The binder covered a largely helical face of COMM domain-containing protein 3 from Clastoptera arizonana, where charged and polar side chains lay among nonpolar patches.

Target sequence: MQLSPQVGIGLKRLTNQNLISDDTFKQILQTSSIILKNPESSLDKNLNHLCGSKGDIVKESFASLLTLFVESARHDLDSITFSSFLESYSTNSSRISNIVKVYNHFKDSFQQSLKHIGTFFPQIINVHWRLDKLL

Starting antibody Fv: VH: QVQLQQSGAELVKPGASVKLSCKASGYNFTNAYIYWVKQRPGQGLEWIGEISFDDGDTNFNEKFKSKATLTVDKSSSTAYMQLSSLTSEDSAVYYCTRSWFSSYWGQGTLVTVSA VL: DIQMTQSPASLSVSVGETVTITCRASENVGREVAWYQQKQGKSPQLLVYAGFILDDGVPSRFSGSGSGTQYSLKINSLQSEDFGSYYCQHDYKEEITFGGGTKLEIK

Folding the sequences together gives this model.
């Protein structure tokens, strides 16, 4: 599994307490959970709910996290592999643990949704393209 | 670290107005919002509304739209809530908080409306 | 409008017991709940967000669950510091709605 350098920067920022406060991290994680639970929900609406029209660091971190979840689910990463991959970007074990909890909680249902979305919306599964649009 | 310091207790008469403050300090990397919550004695929590420090944009619980006015002062990092036409129903503790799901709450401001 | 019905309104229990508090939304809108603890005379403190994720420093005896319209907070092996009031919180269409609260009392 390979992620773009921009995604890596976003993951580093997401787990940096000096850039993303604990409250903002929780909002990013909550918003990601909503998307994983209902992939058909509006990405733009959830992003605006999270940070409005400003907040480039927040938007980039959220987009990077969502890309991580999508690519990891597509590659069927187990919990240990997912955690090890995320640890290559950060030493913030508390935030890593919570990101892993969300992945594990939604992985199976999200994988089923990705198959369903690919059937009805063939290009939607390319989340990397959507991240470029949001950034 | 984010800290929210609220103004002191208020004792006011019915029909008056009161202006409460919430001073935000600490680390801020996002569009900062301040959310206001009401709690009557022995009662639950009610969301009043929110305001953006960035542009002053507001969103209200419809129940409070005519009761509360929200403003911010960016230079002092202070949010304000003015409550108008006070009645005994407005006697409560009022909290400010930073986000939708927040670990950071102000200490609360007690407002007592008494004839 | 989304109504949040929280039950029970109050509960008397002993240390070491297991407690379940429920919160029901009037509609299923695909959102999750947060849970707060409020001790007497203190500000609310976040326990759970995203329906199931414990806030930092919250003991593992707390757990959140639920889907659709029904959400639960479970406290296993209740400790003396767990007494107080508990609130669920839901958001929908940029509105925040709290449950009515549950007062958890000793005995």
């Amino acid at each position: 599994m390979q992620l773009s350098p921009q995604v890596g920067i976003g993951l580093k920022r997401l787990t940096n307490q000096n850039l993303i406060s604990d409250d903002t991290f929780k909002q990013i994680l909550q918003t990601s959970s909503i998307i994983l639970k209902n992939p058909e929900s509006s990405l733009d609406k959830n992003l605006n709910h999270l940070c409005g029209s400003k907040g480039d660091i927040v938007k980039e971190s959220f987009a990077s996290l969502l890309t991580l979840f999508v690519e990891s689910a597509r590659h069927d990463l187990d919990s240990i592999t997912f955690s090890s991959f995320l640890e290559s970007y950060s030493t913030n074990s508390s935030r890593i643990s919570n990101i892993v909890k969300v992945y594990n909680h939604f992985k199976d249902s999200f994988q089923q949704s990705l198959k369903h979305i690919g059937t009805f919306f063939p290009q939607i599964i390319n989340v990397h393209w959507r991240l470029d649009k949001l950034l | 670290q984010v800290q929210l310091q609220q103004s002191g207790a208020e004792l006011v008469k019915p029909g008056a107005s009161v202006k409460l403050s919430c001073k935000a300090s600490g680390y801020n990397f996002t569009n900062a919002y301040i959310y206001w919550v009401k709690q009557r004695p022995g009662q639950g929590l009610e969301w009043i509304g929110e305001i953006s420090f960035d542009d002053g944009d507001t969103n209200f619980n419809e129940k409070f739209k005519s009761k509360a006015t929200l403003t911010v002062d960016k230079s002092s990092s202070t949010a304000y809530m003015q409550l108008s036409s006070l009645t005994s129903e407005d006697s409560a503790v009022y909290y400010c908080t930073r986000s939708w799901f927040s670990s950071y709450w102000g200490q609360g401001t007690l407002v007592t409306v008494s004839a | 409008d989304i109504q949040m019905t929280q039950s029970p309104a109050s509960l008397s229990v002993s240390v070491g017991e297991t407690v379940t508090i429920t919160c029901r939304a009037s509609e299923n809108v695909g959102r999750e709940v947060a849970w707060y603890q409020q001790k007497q005379g203190k500000s609310p403190q976040l326990l759970v967000y995203a329906g199931f994720i414990l806030d930092d420093g919250v003991p593992s005896r707390f757990s959140g669950s639920g889907s659709g319209t029904q959400y639960s907070l479970k406290i296993n092996s209740l400790q003396s510091e767990d007494f107080g009031s508990y609130y669920c919180q839901h958001d929908y269409k940029e509105e925040i709605t709290f449950g009515g609260g549950t007062k958890l009392e000793i005995k």

Binder residues are marked HC (heavy chain) or LC (light chain), unmarked residues belong to the target, and numbering is sequential along each chain. All structures and effects reported here were computed rather than measured. Each mutant was made from, and compared with, the best design so far, termed the incumbent.

## Mutant 1

LC Phe52→Gly was predicted to weaken binding. In CDR-L2, the phenylalanine had rested against Lys101, Val102, His105 and Phe106. Glycine only grazed His105, and the binder shifted, suggesting that this patch needed a substantial side chain to cover it.

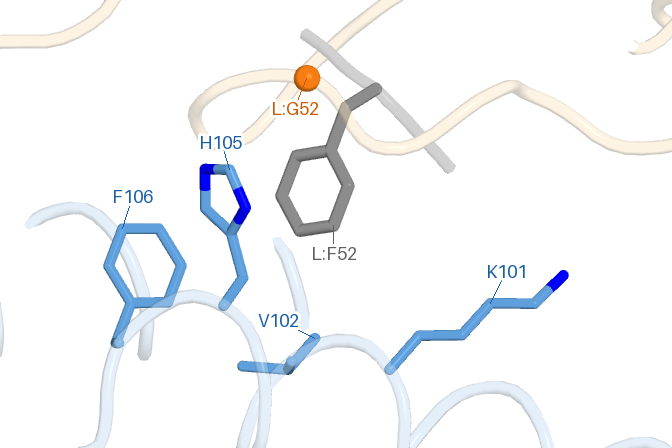
LC Phe52→Gly is shown with the old side chain in gray, the new residue in orange, and target Lys101, Val102, His105 and Phe106 in blue. Each close-up shows one of several predicted models, with close polar atoms joined by dashes; the text counts only contacts that most of the models share.

## Mutant 2

For LC Tyr49→Pro/LC Phe52→Leu, the predicted verdict was a greatly impaired binder. The framework tyrosine had lain against Lys26 and Leu29, and the phenylalanine against the His105 patch. With both rings removed, the binder could not be placed reliably, and this mutant alone did not separate their contributions.

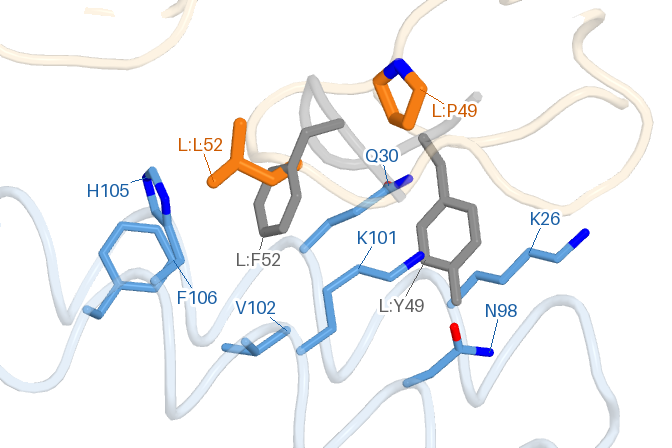
LC Tyr49→Pro/LC Phe52→Leu is shown with target residues including Lys26, Asn98, His105 and Phe106.

## Mutant 3

Under HC Ser102→Lys/LC Ile53→His, the modelled interface became much weaker. The CDR-H3 serine had hydrogen-bonded to Asp23, while the CDR-L2 isoleucine had contacted Leu29 and Asn98. No dependable arrangement emerged, so either the long lysine or the more polar histidine could have been responsible.

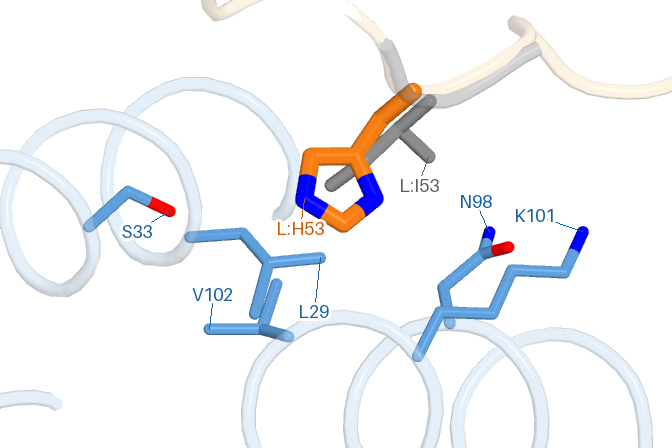
LC Ile53→His is overlaid on the incumbent's pose, beside Leu29, Ser33, Asn98, Lys101 and Val102.

## Mutant 4

The predicted grip of HC Ser102→Val neither tightened nor loosened appreciably. Valine gave up the hydrogen bond to Asp23 and found no lasting contact, while HC Glu50 gained a bond to His49 and HC Asp54 one to the Ser53 backbone. The serine's bond appeared dispensable or readily offset. The incumbent was kept.

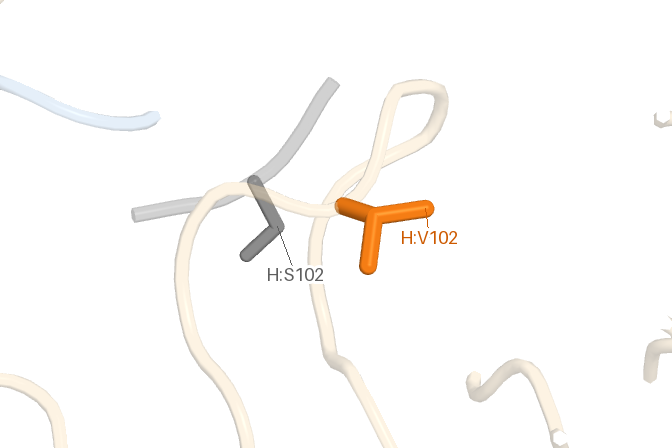
HC Ser102→Val is shown with the old binder overlaid on the new pose and no target residue near enough to draw.

## Mutant 5

Computation for LC Tyr49→Pro gave much weaker binding, with no reliable placement. This substitution thus sufficed for a large loss like that of mutant 2. Proline removed the ring that had met Lys26 and Leu29, and may also have distorted the framework backbone.

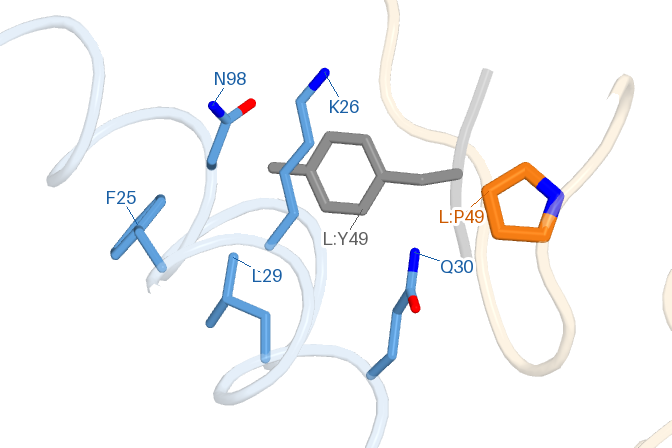
LC Tyr49→Pro is shown with Phe25, Lys26, Leu29, Gln30 and Asn98.

## Mutant 6

HC Asp54→Leu/HC Ser102→Trp was predicted to weaken binding. Leucine could not keep the CDR-H2 aspartate's salt bridge to Lys54, and tryptophan added considerable bulk where serine had bonded to Asp23. Either might explain the loss, but the bound geometry remained uncertain.

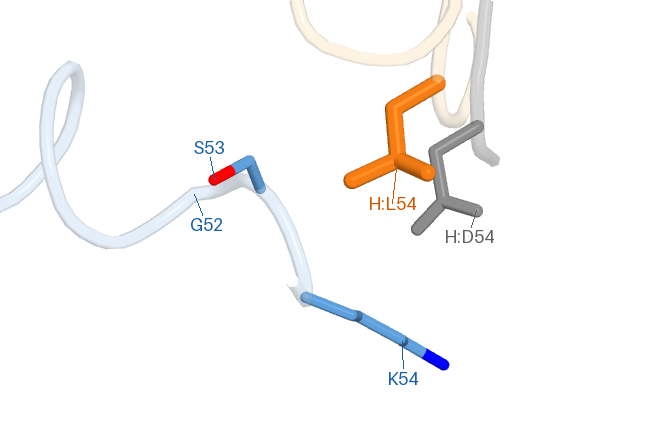
HC Asp54→Leu is shown with Gly52, Ser53 and Lys54.

## Mutant 7

For LC Tyr49→Arg, the computed verdict was a severely impaired binder, without a trustworthy pose. Arginine would have brought positive charge close to Lys26. Since proline had also fared badly, the simplest inference was that the tyrosine's fit against Lys26 and Leu29 mattered.

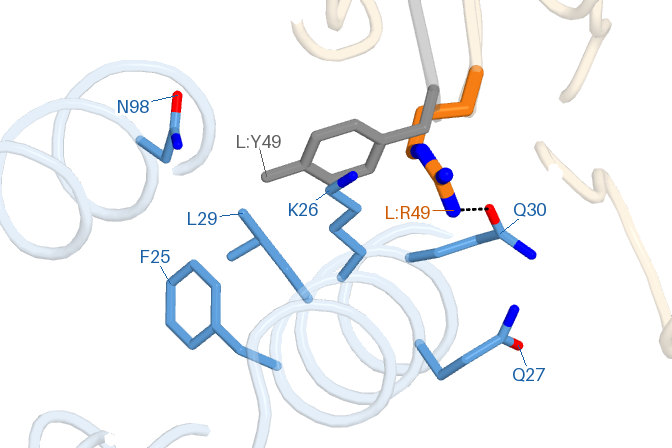
LC Tyr49→Arg is shown with target residues including Lys26, Leu29, Gln30 and Asn98.

## Mutant 8

Under HC Tyr27→Asn/HC Asn31→Trp/LC Phe52→Ser, the predicted interface became far weaker. In CDR-H1, the tyrosine had brushed Ile20 and the asparagine had contacted Cys51. New contacts could not be assigned with confidence. Loss of the LC Phe52 ring was a plausible contributor, given mutant 1, although the substitutions were not separated.

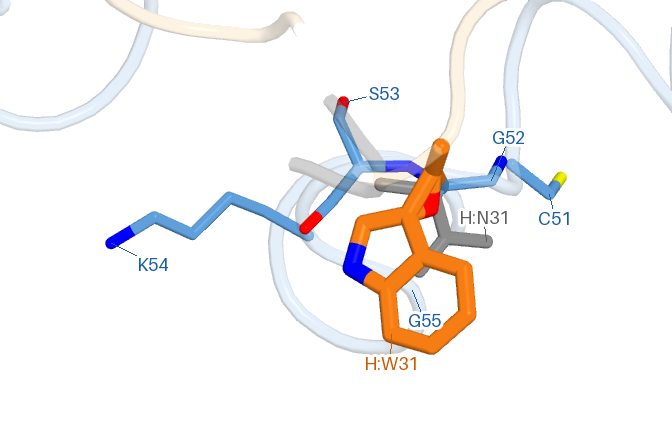
HC Asn31→Trp is shown with the target segment from Cys51 to Gly55.

## Mutant 9

The modelled grip of LC Leu54→Phe loosened. This CDR-L2 leucine had made no persistent contact, and phenylalanine only just reached Lys26. The binder shifted, gaining contacts with His49 and Lys45 but losing those of HC Phe101 with Gln30 and LC Arg31 with Ile34, among others. The cost was therefore probably indirect.

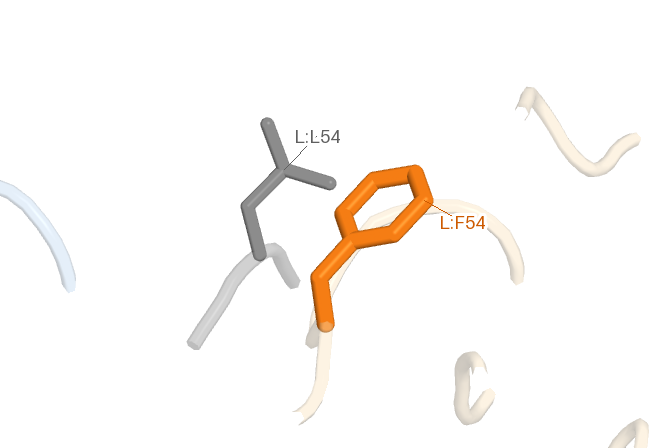
LC Leu54→Phe is shown with no target residue close enough to draw.

## Mutant 10

Computation for HC Ala32→Tyr/LC Arg31→Glu/LC Tyr92→Leu gave tighter binding, and this mutant became the incumbent. In CDR-H1, tyrosine formed a hydrogen bond to Ser21 where alanine had lacked a stable contact. In CDR-L1, glutamate exchanged the arginine's contacts with Ile34 and Asn46 for a salt bridge to Lys37 and a hydrogen bond to His105. Neither residue at LC position 92 engaged the target consistently.

The pose also moved, pairing HC Arg98 with Asp23. Better charge matching near Lys37 may have helped, but no single substitution could be credited.

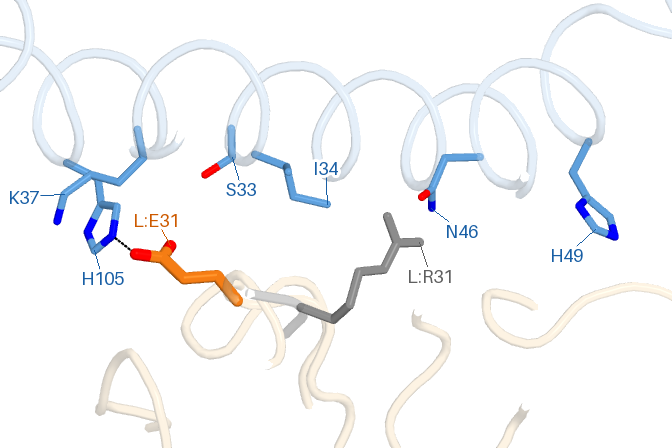
LC Arg31→Glu is shown with target residues including Ile34, Lys37, Asn46 and His105.

## Mutant 11

HC Tyr32→Asn/HC Tyr33→Leu/HC Ser102→Gly had essentially no effect on predicted binding and was not carried forward. Asparagine lost the bond to Ser21, leucine preserved packing against His49, and glycine gave up a marginal contact with Asp23. Neither tyrosine nor the serine appeared essential in this combination.

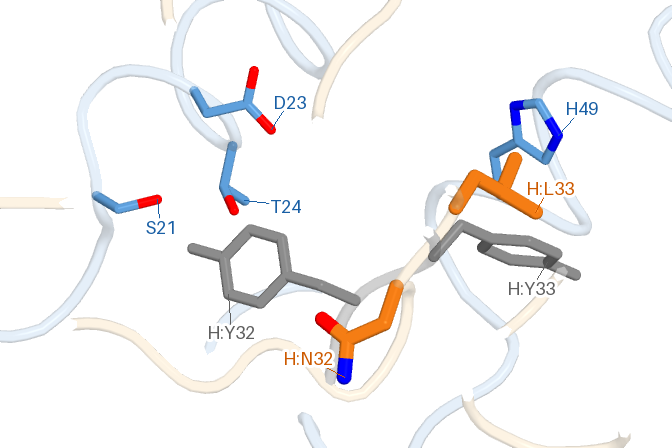
HC Tyr32→Asn/HC Tyr33→Leu is shown with Ser21, Asp23, Thr24 and His49.

## Mutant 12

For HC Phe101→Leu, the predicted verdict was an improved binder, which replaced the incumbent. This CDR-H3 position still nestled against Lys26, Gln27 and Gln30, though its backbone bond to Lys26 lapsed. HC Tyr35 gained a hydrogen bond to His49, and HC Glu50 replaced LC Asp91 as a salt-bridge partner of Lys45. The smaller nonpolar side chain may have let the heavy chain settle more favorably.

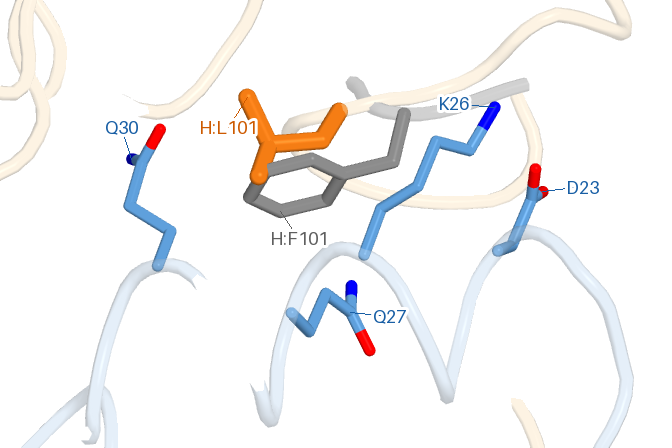
HC Phe101→Leu is shown with Asp23, Lys26, Gln27 and Gln30.

## Mutant 13

Under LC Leu92→Gln, the modelled interface became weaker. By this stage the CDR-L3 leucine lay against Ile34, whereas glutamine held no lasting contact. Loss of this nonpolar pairing was a likely cause, although contacts elsewhere also changed.

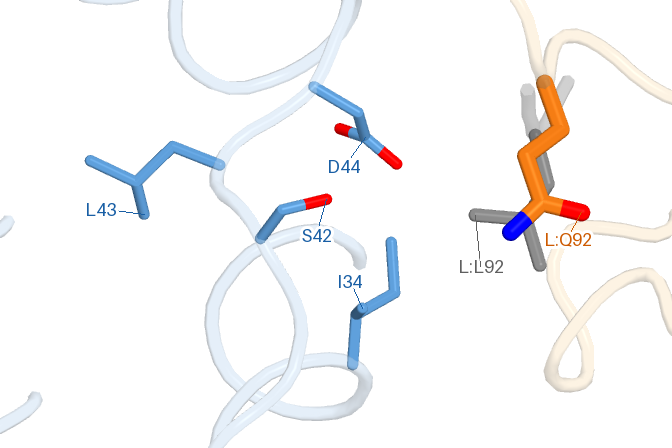
LC Leu92→Gln is shown with Ile34, Ser42, Leu43 and Asp44.

## Mutant 14

The predicted grip of LC Gly30→Leu/LC Glu94→Asp tightened, and both substitutions were retained. Where the CDR-L1 glycine had no regular partner, leucine contacted Asn38 and bonded through its backbone to Lys37. In CDR-L3, the shorter aspartate stayed against Lys45 and added hydrogen bonds to the backbone of Asp44 and Lys45, despite remaining near the like charge of Asp44. Heavy-chain bonds to Asn48 and Gln30 also appeared. Either substitution, or both, could have produced the gain.

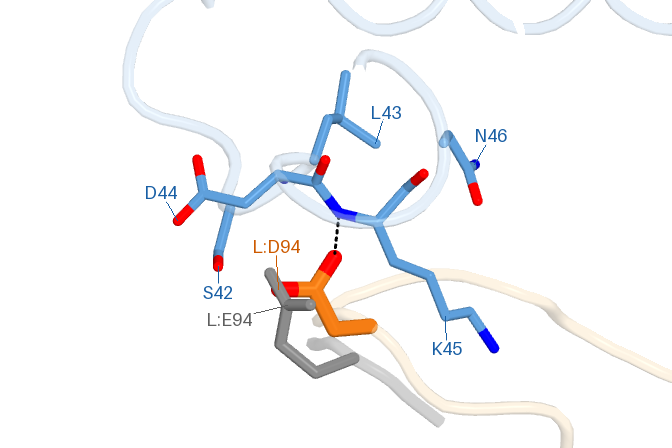
LC Glu94→Asp is shown with the target segment from Ser42 to Asn46.

## The final design and the target's preferences

Mutant 14 was the best design overall, with far better predicted binding than the start. It carried HC Ala32→Tyr/HC Phe101→Leu and LC Gly30→Leu/LC Arg31→Glu/LC Tyr92→Leu/LC Glu94→Asp.

Final sequences: VH: QVQLQQSGAELVKPGASVKLSCKASGYNFTNYYIYWVKQRPGQGLEWIGEISFDDGDTNFNEKFKSKATLTVDKSSSTAYMQLSSLTSEDSAVYYCTRSWLSSYWGQGTLVTVSA VL: DIQMTQSPASLSVSVGETVTITCRASENVLEEVAWYQQKQGKSPQLLVYAGFILDDGVPSRFSGSGSGTQYSLKINSLQSEDFGSYYCQHDLKDEITFGGGTKLEIK

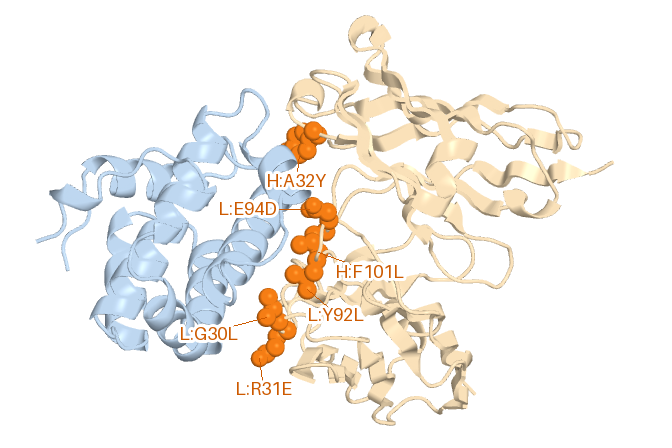
The final complex is shown with the target in pale blue, the binder in pale orange and the side chains that differ from the start as orange spheres.

The predictions favored two aromatic anchors, LC Tyr49 against Lys26 and LC Phe52 against Lys101, His105 and Phe106. They also favored leucine over phenylalanine at HC 101, beside Lys26 and Gln30, and over glutamine at LC 92, beside Ile34.

Around these positions, the favored design met target lysines with acidic side chains: LC Asp55 with Lys26, LC Glu32 with Lys37 and HC Glu50 with Lys45. These pairings were not tested directly, and LC Leu30, LC Glu31 and LC Asp94 were supported only in combinations. HC 32 and HC 33 seemed more permissive, as did HC 102 toward valine or glycine, whereas lysine and tryptophan there occurred only in double mutants predicted to bind worse. The predictions argued against removing either aromatic anchor, enlarging LC Leu54 to phenylalanine, or making the Ile34 contact at LC 92 polar.